Designing a nanobody against a SLAP domain-containing protein from Alkalibacillus

The starting design was a nanobody of 126 residues, modelled against a SLAP domain-containing protein from Alkalibacillus, with its CDR2 and CDR3 loops making most of the contact. Every structure and binding effect described here was computed, and none was measured.

Target sequence, possibly a single domain of the protein: MQKLVYERNWENNLAEKDRNYIEEIFDNLSFDHSRKVDFTYLWQAINHRDDLLVTAIVHNLSGEDVLFNETVVEYVGVAKNQFSLPVTLNAHTSMPWTFIFPSYKSAEKVSELVAPELE

Starting nanobody: QVQLVESGGGLVQAGGSLRLSCAASGRTSSIKAVGWFRQAQGKEREFVATIELDDGDTYYTNSVKGRFTISRDDATNTVYLQMNSLKPEDTAIYYCAAEVGDRVILDFDPDFWSYWGQGTQVTVSS

Modelled complex:
Amino acid sequence: MQKLVYERNWENNLAEKDRNYIEEIFDNLSFDHSRKVDFTYLWQAINHRDDLLVTAIVHNLSGEDVLFNETVVEYVGVAKNQFSLPVTLNAHTSMPWTFIFPSYKSAEKVSELVAPELE
Amino acid sequence: QVQLVESGGGLVQAGGSLRLSCAASGRTSSIKAVGWFRQAQGKEREFVATIELDDGDTYYTNSVKGRFTISRDDATNTVYLQMNSLKPEDTAIYYCAAEVGDRVILDFDPDFWSYWGQGTQVTVSS
């Protein structure tokens, strides 16, 4: 039903233990099918440029393909930016991705991402 | 803060070997992982290898697996990259990086790394 895939660089470089972590989380998810696109938070970090990096599984829960093309993603109440993913998410497909928010304002952990344009 | 200094780069013929060093100084007890990245002319910085300092686990990008070995010497706060069977496509500036605080699981993404060295040039001639 819902299928987990990896972008090519993730597929080539992700350590086995990190892949196992993501797959364990994915295998235990319950999906909110009232949303077309949803996110599962995995972790966050601040890089040396004070950018906020939020890594999540992106879910296409719909029966149609979804493209992120300059698409607004918000880390709820903390930051937002536009993102283009390198692949189209096929129907019922999930993929991990890192969202970078250059205008970081808080180290707050809210664990919630939304893409309002794709609701 | 943490400072990183790379050394050991140079010119080598294809099939040859080099050993890169990354010496760490400053607040080195906070370092959770050390990684190597490389950047060829006109390309983005790409992941090569990492070593987790807590357990010694190592990870490599597919194109160097079996040829490169990352290791550490805790007595000198130095991490090494042994590069064997070098190919012209390994030509790049090699950067050492350090991750502090909570480990970011996706070590292949340079944006997760906190501190960077200046880089050392490796040139592999055919």
């Amino acid at each position: 039903m819902q299928k987990l895939v990896y972008e090519r660089n993730w597929e080539n470089n992700l350590a086995e233990k990190d892949r196992n972590y993501i797959e364990e989380i994915f295998d235990n998810l319950s999906f909110d099918h009232s949303r077309k696109v949803d996110f599962t938070y995995l972790w966050q970090a601040i890089n040396h440029r004070d950018d906020l990096l939020v890594t999540a599984i992106v879910h296409n829960l719909s029966g149609e393909d979804v493209l992120f093309n300059e698409t607004v993603v918000e880390y709820v109440g903390v930051a937002k930016n536009q993102f283009s993913l390198p692949v189209t998410l096929n129907a019922h497909t999930s993929m991990p991705w890192t969202f970078i928010f250059p205008s970081y304002k808080s180290a707050e952990k809210v664990s919630e991402l939304v893409a309002p344009e794709l609701e | 803060q943490v400072q990183l200094v790379e050394s050991g780069g140079g010119l080598v013929q294809a099939g040859g070997s080099l050993r890169l060093s990354c010496a760490a100084s400053g607040r080195t007890s906070s370092i959770k992982a050390v990684g190597w990245f490389r950047q060829a002319q006109g390309k983005e910085r790409e992941f090569v290898a990492t070593i987790e300092l807590d357990d010694g686990d190592t990870y490599y990008t597919n194109s160097v697996k079996g040829r490169f070995t990352i290791s550490r010497d805790d007595a000198t706060n130095t991490v090494y990259l042994q590069m064997n069977s070098l190919k012209p496509e390994d030509t790049a500036i090699y950067y050492c990086a350090a991750e502090v605080g909570d480990r970011v699981i996706l070590d292949f993404d340079p944006d997760f790394w906190s501190y960077w060295g200046q880089g050392t040039q490796v040139t592999v001639s055919s």

Numbering runs sequentially along each chain and follows no antibody scheme. In CDR2, Glu52 and Asp57 formed salt bridges with target Lys17, and Tyr59 lay against target Ala15 and Lys17. Framework residues Phe47 and Thr61 met target Asn13. In CDR3, Leu106 and Phe108 gathered around the target's helical Trp10, Phe112 rested on its strands, and Arg103 and Asp111 paired with target Asp18 and Arg49, respectively. Each variant was made from, and compared with, the best design up to that point, called the parent sequence.

The first variant combined Y59D and F108L. Tyr59 had touched target Ala15 and Lys17, and Phe108 had touched target Trp10, Asn13 and Leu14. The pair was predicted to impair binding severely. No reliable pose emerged, so new contacts could not be read, although removing two aromatic rings plausibly cost buried surface.

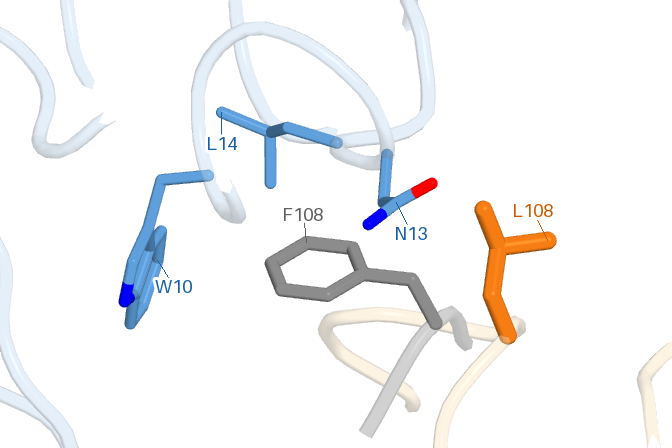
F108L beside target Trp10, Asn13 and Leu14, with the old side chain gray, the new one orange and target residues blue. Each close-up shows one of several predicted models, with close polar atoms joined by dashes; the text follows the consensus of the predictions, so the two can differ.

Next, F108D changed the same ring beside target Trp10, while S114H replaced a serine that only grazed target His48. This variant's predicted binding fell far short of the parent's. The nanobody could not be placed with confidence. A carboxylate would be costly to bury against tryptophan and leucine, making F108D the likelier cause.

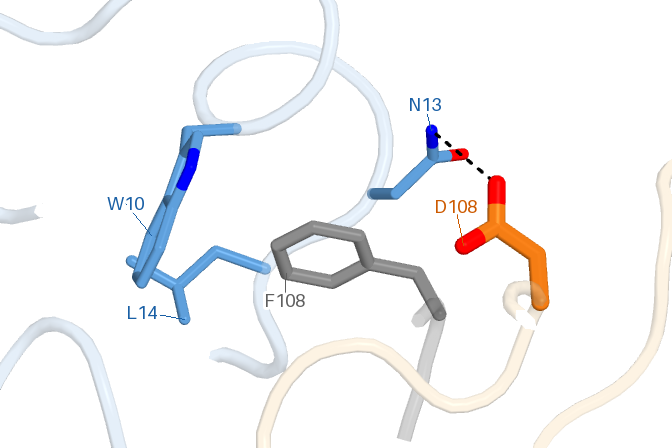
F108D with target Trp10, Asn13 and Leu14.

E52R reversed the charge that paired with target Lys17, and F108Y added a hydroxyl to the ring against target Trp10. Against the parent sequence, this variant lost on modelled binding. Its pose was uncertain. Arginine may have been repelled by the lysine, or the hydroxyl may have lacked a partner.

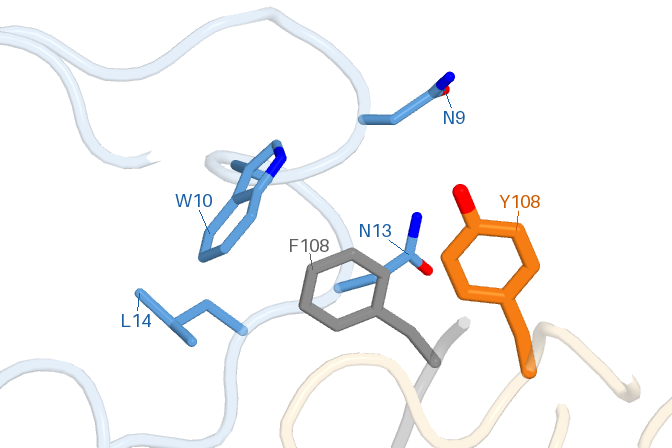
F108Y with target Asn9, Trp10, Asn13 and Leu14.

I105F and F112L came together. Ile105 had leaned on target Asp18, and Phe112 had covered target Ala45, Leu53 and Thr98. Where both were made, predicted affinity dropped sharply. No dependable pose was found. Leucine might have covered the strands less fully than a ring, but the two mutations were not separated.

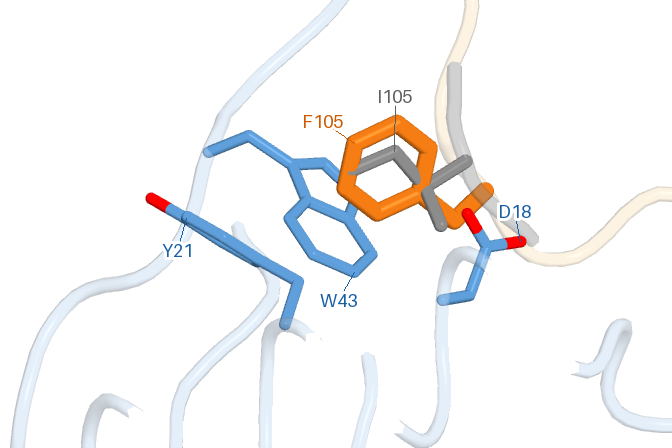
I105F with target Asp18, Tyr21 and Trp43.

L106I and F108L altered both residues around target Trp10, of which Leu106 also reached target Trp43. Together they were predicted to weaken binding a great deal. The model settled on no clear arrangement. Both replacements were still hydrophobic, which suggested that this patch required a particular shape as well as a nonpolar surface.

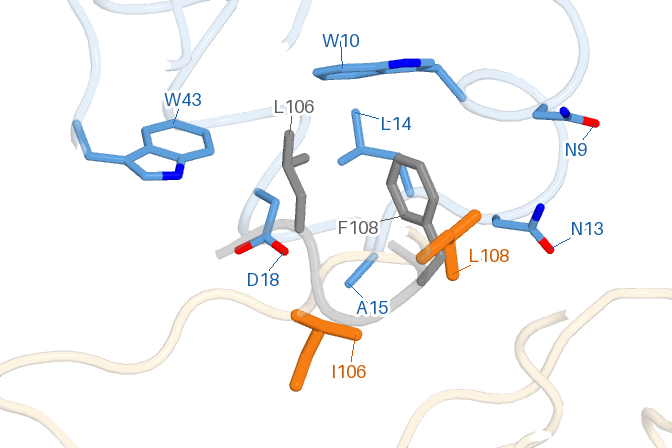
L106I and F108L laid onto the parent's pose, near target Trp10, Asn13, Leu14 and Trp43.

D57Q neutralized a partner of target Lys17, and L106W enlarged the residue touching target Trp10 and Trp43. In computed binding, the variant badly underperformed the parent sequence. It gave no trustworthy pose. An indole may have been too bulky beside two tryptophans, and giving up the salt bridge may have added to the cost.

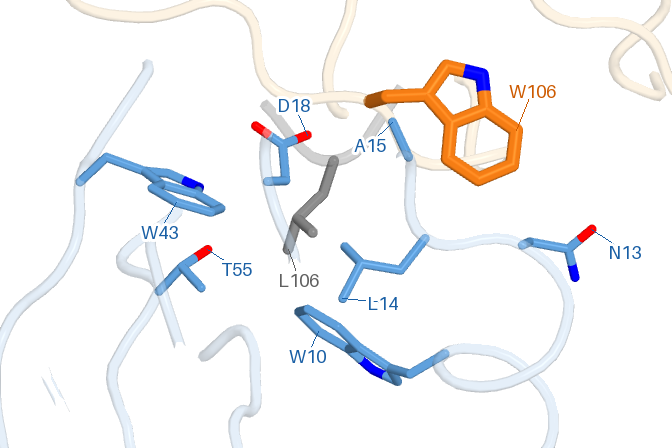
L106W among target residues including Trp10, Leu14, Asp18 and Trp43.

Y59H alone replaced the tyrosine lying against target Ala15 and Lys17. Against the parent sequence, it won on predicted binding by a wide margin. His59 still touched target Ala15 and now hydrogen-bonded to the backbone of target Asn13 and Ala15. The smaller ring apparently put its nitrogens within reach of backbone groups exposed where the helix ended. This variant became the parent sequence.

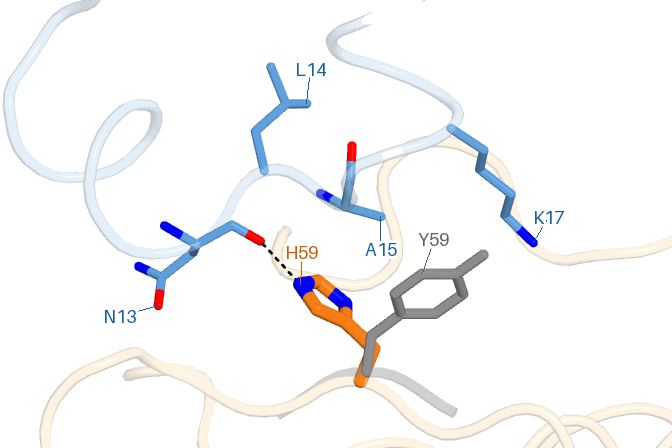
Y59H with target Asn13, Leu14, Ala15 and Lys17.

F108V shrank the residue beside target Trp10, and D111L replaced an aspartate that had a backbone hydrogen bond to target Asn47, a salt bridge with Arg49 and contact with Leu53. With these mutations, modelled affinity fell steeply. No convincing pose remained, perhaps because CDR3 had lost an aromatic anchor and a charged one at once.

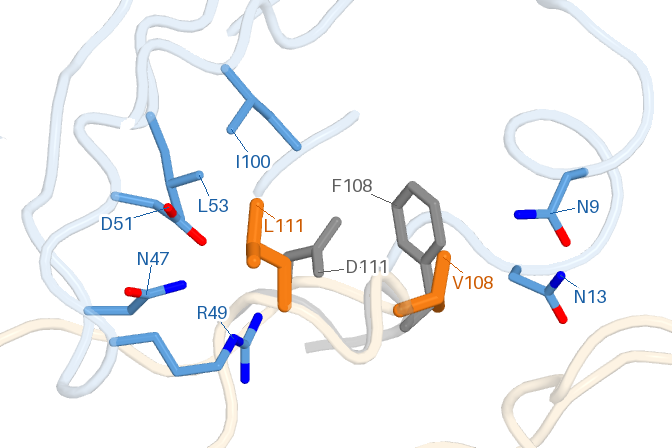
D111L and F108V laid onto the parent's pose, near target Asn13, Asn47, Arg49 and Leu53.

I105F was then paired with D109M. In this parent, Ile105 touched target Trp43, while Asp109 had no lasting contact. The pair was predicted to improve binding. Phe105 spread across target Asp18, Tyr21, Trp43 and Thr55, and Met109 reached target Thr98. Binder Leu106 traded its contact with target Trp43 for a backbone hydrogen bond to Asp18, while binder Phe112 picked up that tryptophan. Wider nonpolar coverage of the strands was a plausible reason, and both mutations were carried forward.

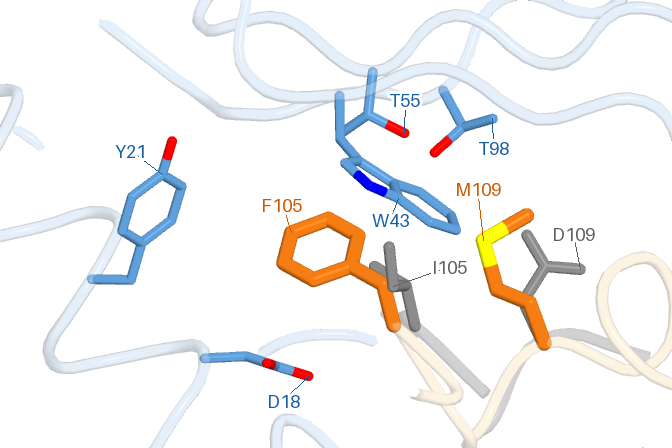
I105F and D109M with target Asp18, Tyr21, Trp43, Thr55 and Thr98.

S114D put a charge on the residue that brushed target His48. The variant's predicted binding roughly paralleled that of the parent sequence, which was retained. Asp114 only skimmed target Asn47 and His48, apparently too loosely to add much.

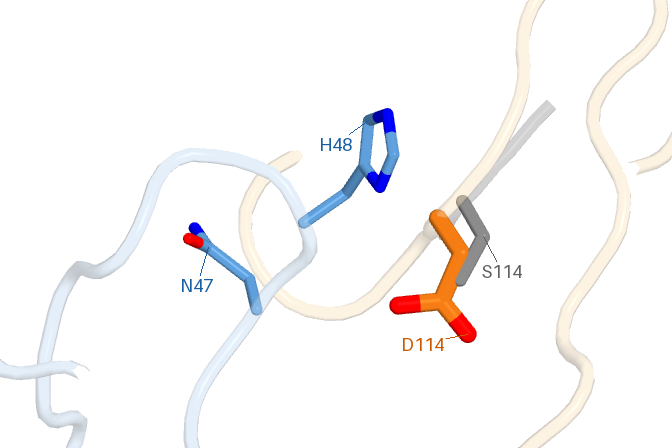
S114D with target Asn47 and His48.

D107I removed a negative charge close to target Asp18, and D111S shortened the residue engaging target Asn47, Arg49, Leu53 and Ile100. Against the parent sequence, the pair lost heavily on computed binding. Ile107 found no steady partner, and Ser111 kept only the backbone hydrogen bond to target Asn47. Binder His59 also lost its hold on target Asn13 and Ala15. Any relief of repulsion seemed outweighed by these losses.

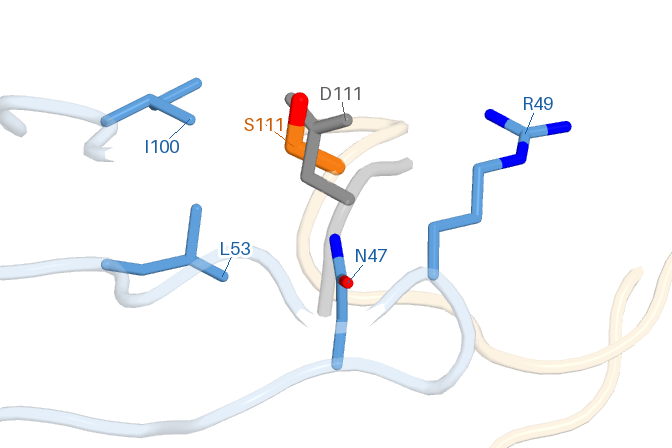
D111S with target Asn47, Arg49, Leu53 and Ile100.

F105Y added a hydroxyl to the ring spanning target Asp18, Tyr21, Trp43 and Thr55. Where it was made, expected affinity was about preserved, and the parent stayed. Tyr105 touched only target Trp43, which binder Leu106 also regained. The narrower footprint did not explain the tie, though either ring could evidently meet the tryptophan.

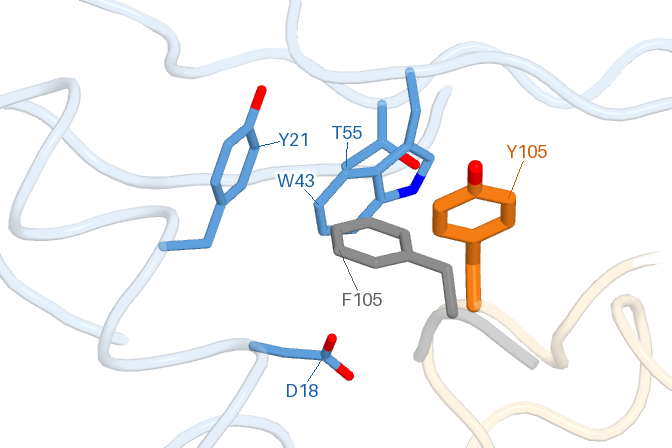
F105Y with target Asp18, Tyr21, Trp43 and Thr55.

F108H alone changed the ring now nestled among target Asn9, Trp10, Asn13 and Leu14. It was predicted to impair binding greatly, and no credible pose was obtained. This variant isolated position 108, and suggested that a smaller, polar ring could not replace phenylalanine against the tryptophan and leucine. That fitted every earlier variant mutated there.

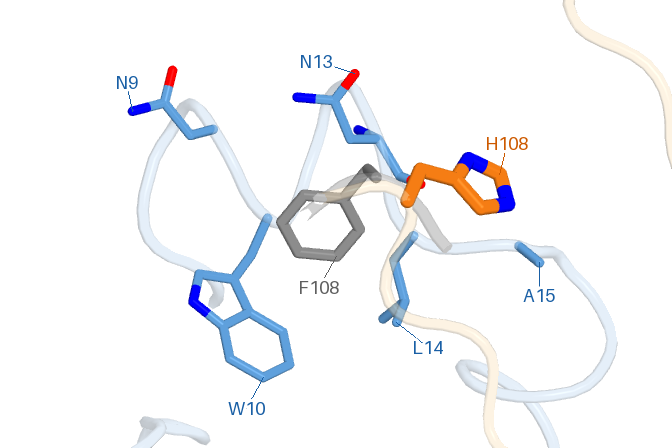
F108H with target Asn9, Trp10, Asn13, Leu14 and Ala15.

E52D shortened the acid paired with target Lys17, and M109D restored aspartate where methionine touched target Thr98. The variant underperformed the parent sequence in predicted binding. Neither aspartate held a steady contact. Asp52 was presumably too short to reach the lysine, and Asp109 lacked methionine's long nonpolar chain, so either could have been responsible.

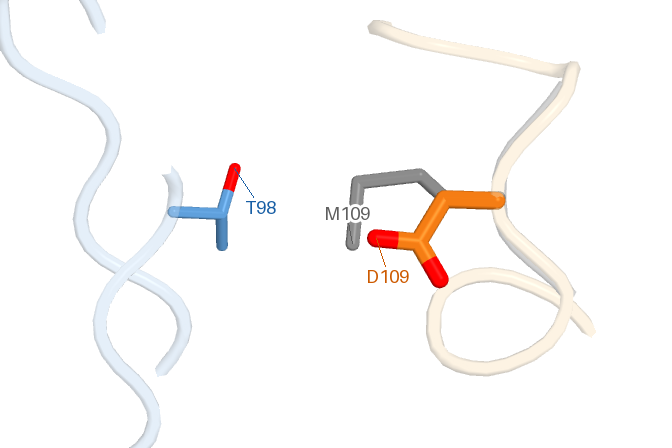
M109D with target Thr98.

W113Y and S114D changed neighbouring residues. Trp113 had no persistent contact in this parent, and Ser114 scarcely met target His48. Against the parent sequence, the pair won on modelled binding. Tyr113 made a backbone hydrogen bond to target Arg49, and Asp114 lay against target His48 and hydrogen-bonded to its backbone. Binder Asp111 now met target Arg49 through a backbone hydrogen bond, while binder Arg103 left target Lys17 and Asp18. Since S114D alone had tied, the smaller ring at 113 may have let this stretch settle against the target loop. Both mutations entered the parent sequence.

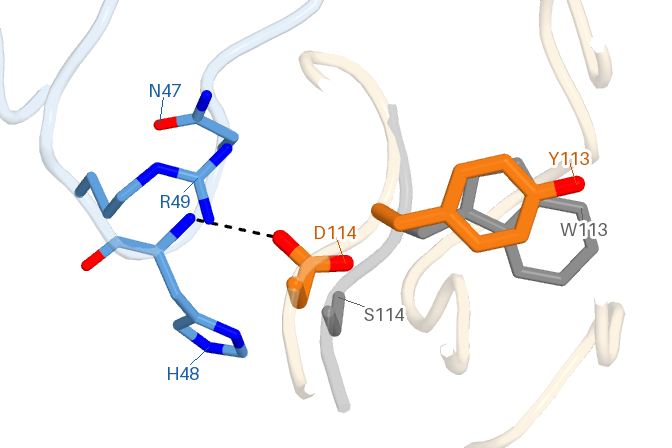
W113Y and S114D with target Asn47, His48 and Arg49.

F105Y was next combined with Y115N. Phe105 now rested on target Trp43, Gln44 and Ala45, while Tyr115 touched and hydrogen-bonded to target His48. With both made, predicted affinity declined. Tyr105 kept only target Trp43, and Asn115 had no stable contact. As F105Y had been tolerated in an earlier parent, losing Tyr115 was the likelier cause, though it was not tested alone.

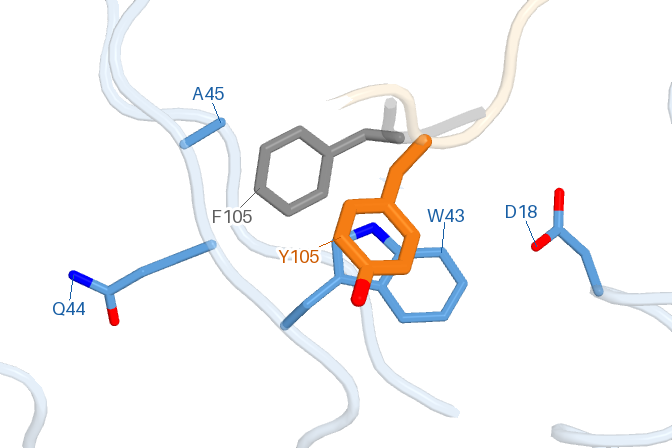
F105Y with target Asp18, Trp43, Gln44 and Ala45.

V104D replaced a valine with no regular target partner, and D111E lengthened the acid that met target Asn47, Arg49, Leu53 and Ile100. The pair was predicted to weaken binding. Asp104 only grazed target Lys17 and Asp18, and Glu111 kept target Asn47 and Ile100 but lost Arg49 and Leu53. Glutamate may have fitted poorly despite its matching charge, or the new acid at 104 may have been unwelcome near target Asp18.

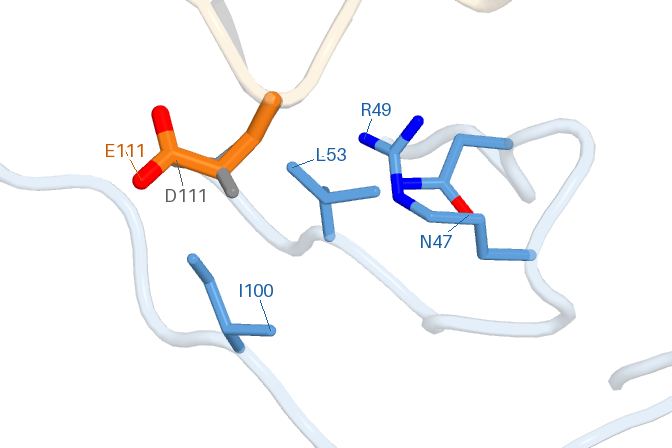
D111E with target Asn47, Arg49, Leu53 and Ile100.

E52D and D111S shortened both the partner of target Lys17 and the residue lying on target Leu53 and Ile100. The variant's computed binding trailed far behind the parent's. Asp52 lost the salt bridge, although binder Asp57 took up the lysine, and Ser111 again kept only its backbone hydrogen bond to target Asn47. Loosening two separate parts of the interface plausibly explained the size of the loss.

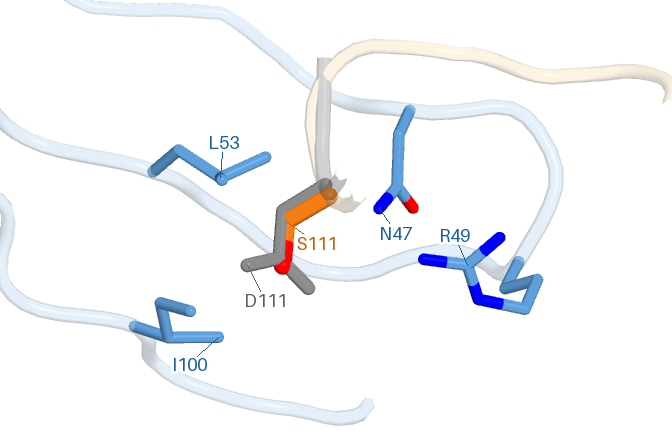
D111S beside target Asn47, Arg49, Leu53 and Ile100.

The best design overall carried Y59H, I105F, D109M, W113Y and S114D. It was predicted to bind far better than the start, and its interface was modelled with confidence.

Final sequence: QVQLVESGGGLVQAGGSLRLSCAASGRTSSIKAVGWFRQAQGKEREFVATIELDDGDTHYTNSVKGRFTISRDDATNTVYLQMNSLKPEDTAIYYCAAEVGDRVFLDFMPDFYDYWGQGTQVTVSS

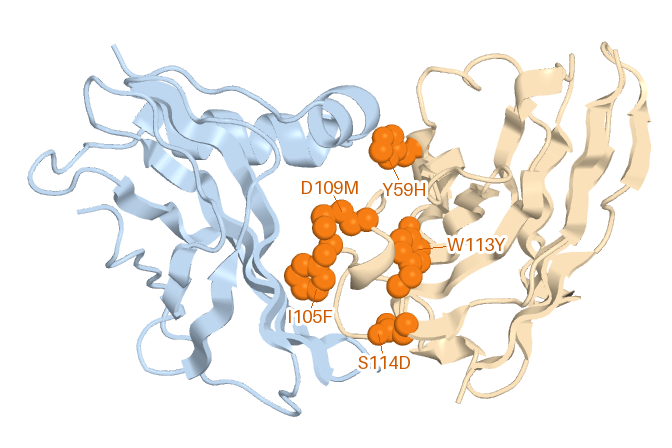
The final complex, with the target pale blue, the binder pale orange and side chains that differ from the start as orange spheres.

On the target's helical side, the predictions favored phenylalanine at binder position 108 and leucine at 106, both against target Trp10. They favored histidine at 59 for hydrogen bonding to the target backbone, the one gain traced to a single mutation, and glutamate at 52 to reach target Lys17. On the strands, they favored an aromatic ring at 105 against target Trp43, with Met109 and Phe112 covering the surface around target Thr98. Along the target loop from Asn47 to Arg49, they favored binder Asp111, Tyr113, Asp114 and Tyr115, held largely by hydrogen bonds involving backbone.

The predictions argued most clearly against replacing Phe108, even with another ring or another hydrophobic residue. They also disfavored changing binder Glu52, Leu106, Asp111, Phe112 or Tyr115, although that evidence came from paired mutations. Keeping the same charge or hydrophobicity appeared insufficient at this interface unless the side chain also had the length and shape to fit.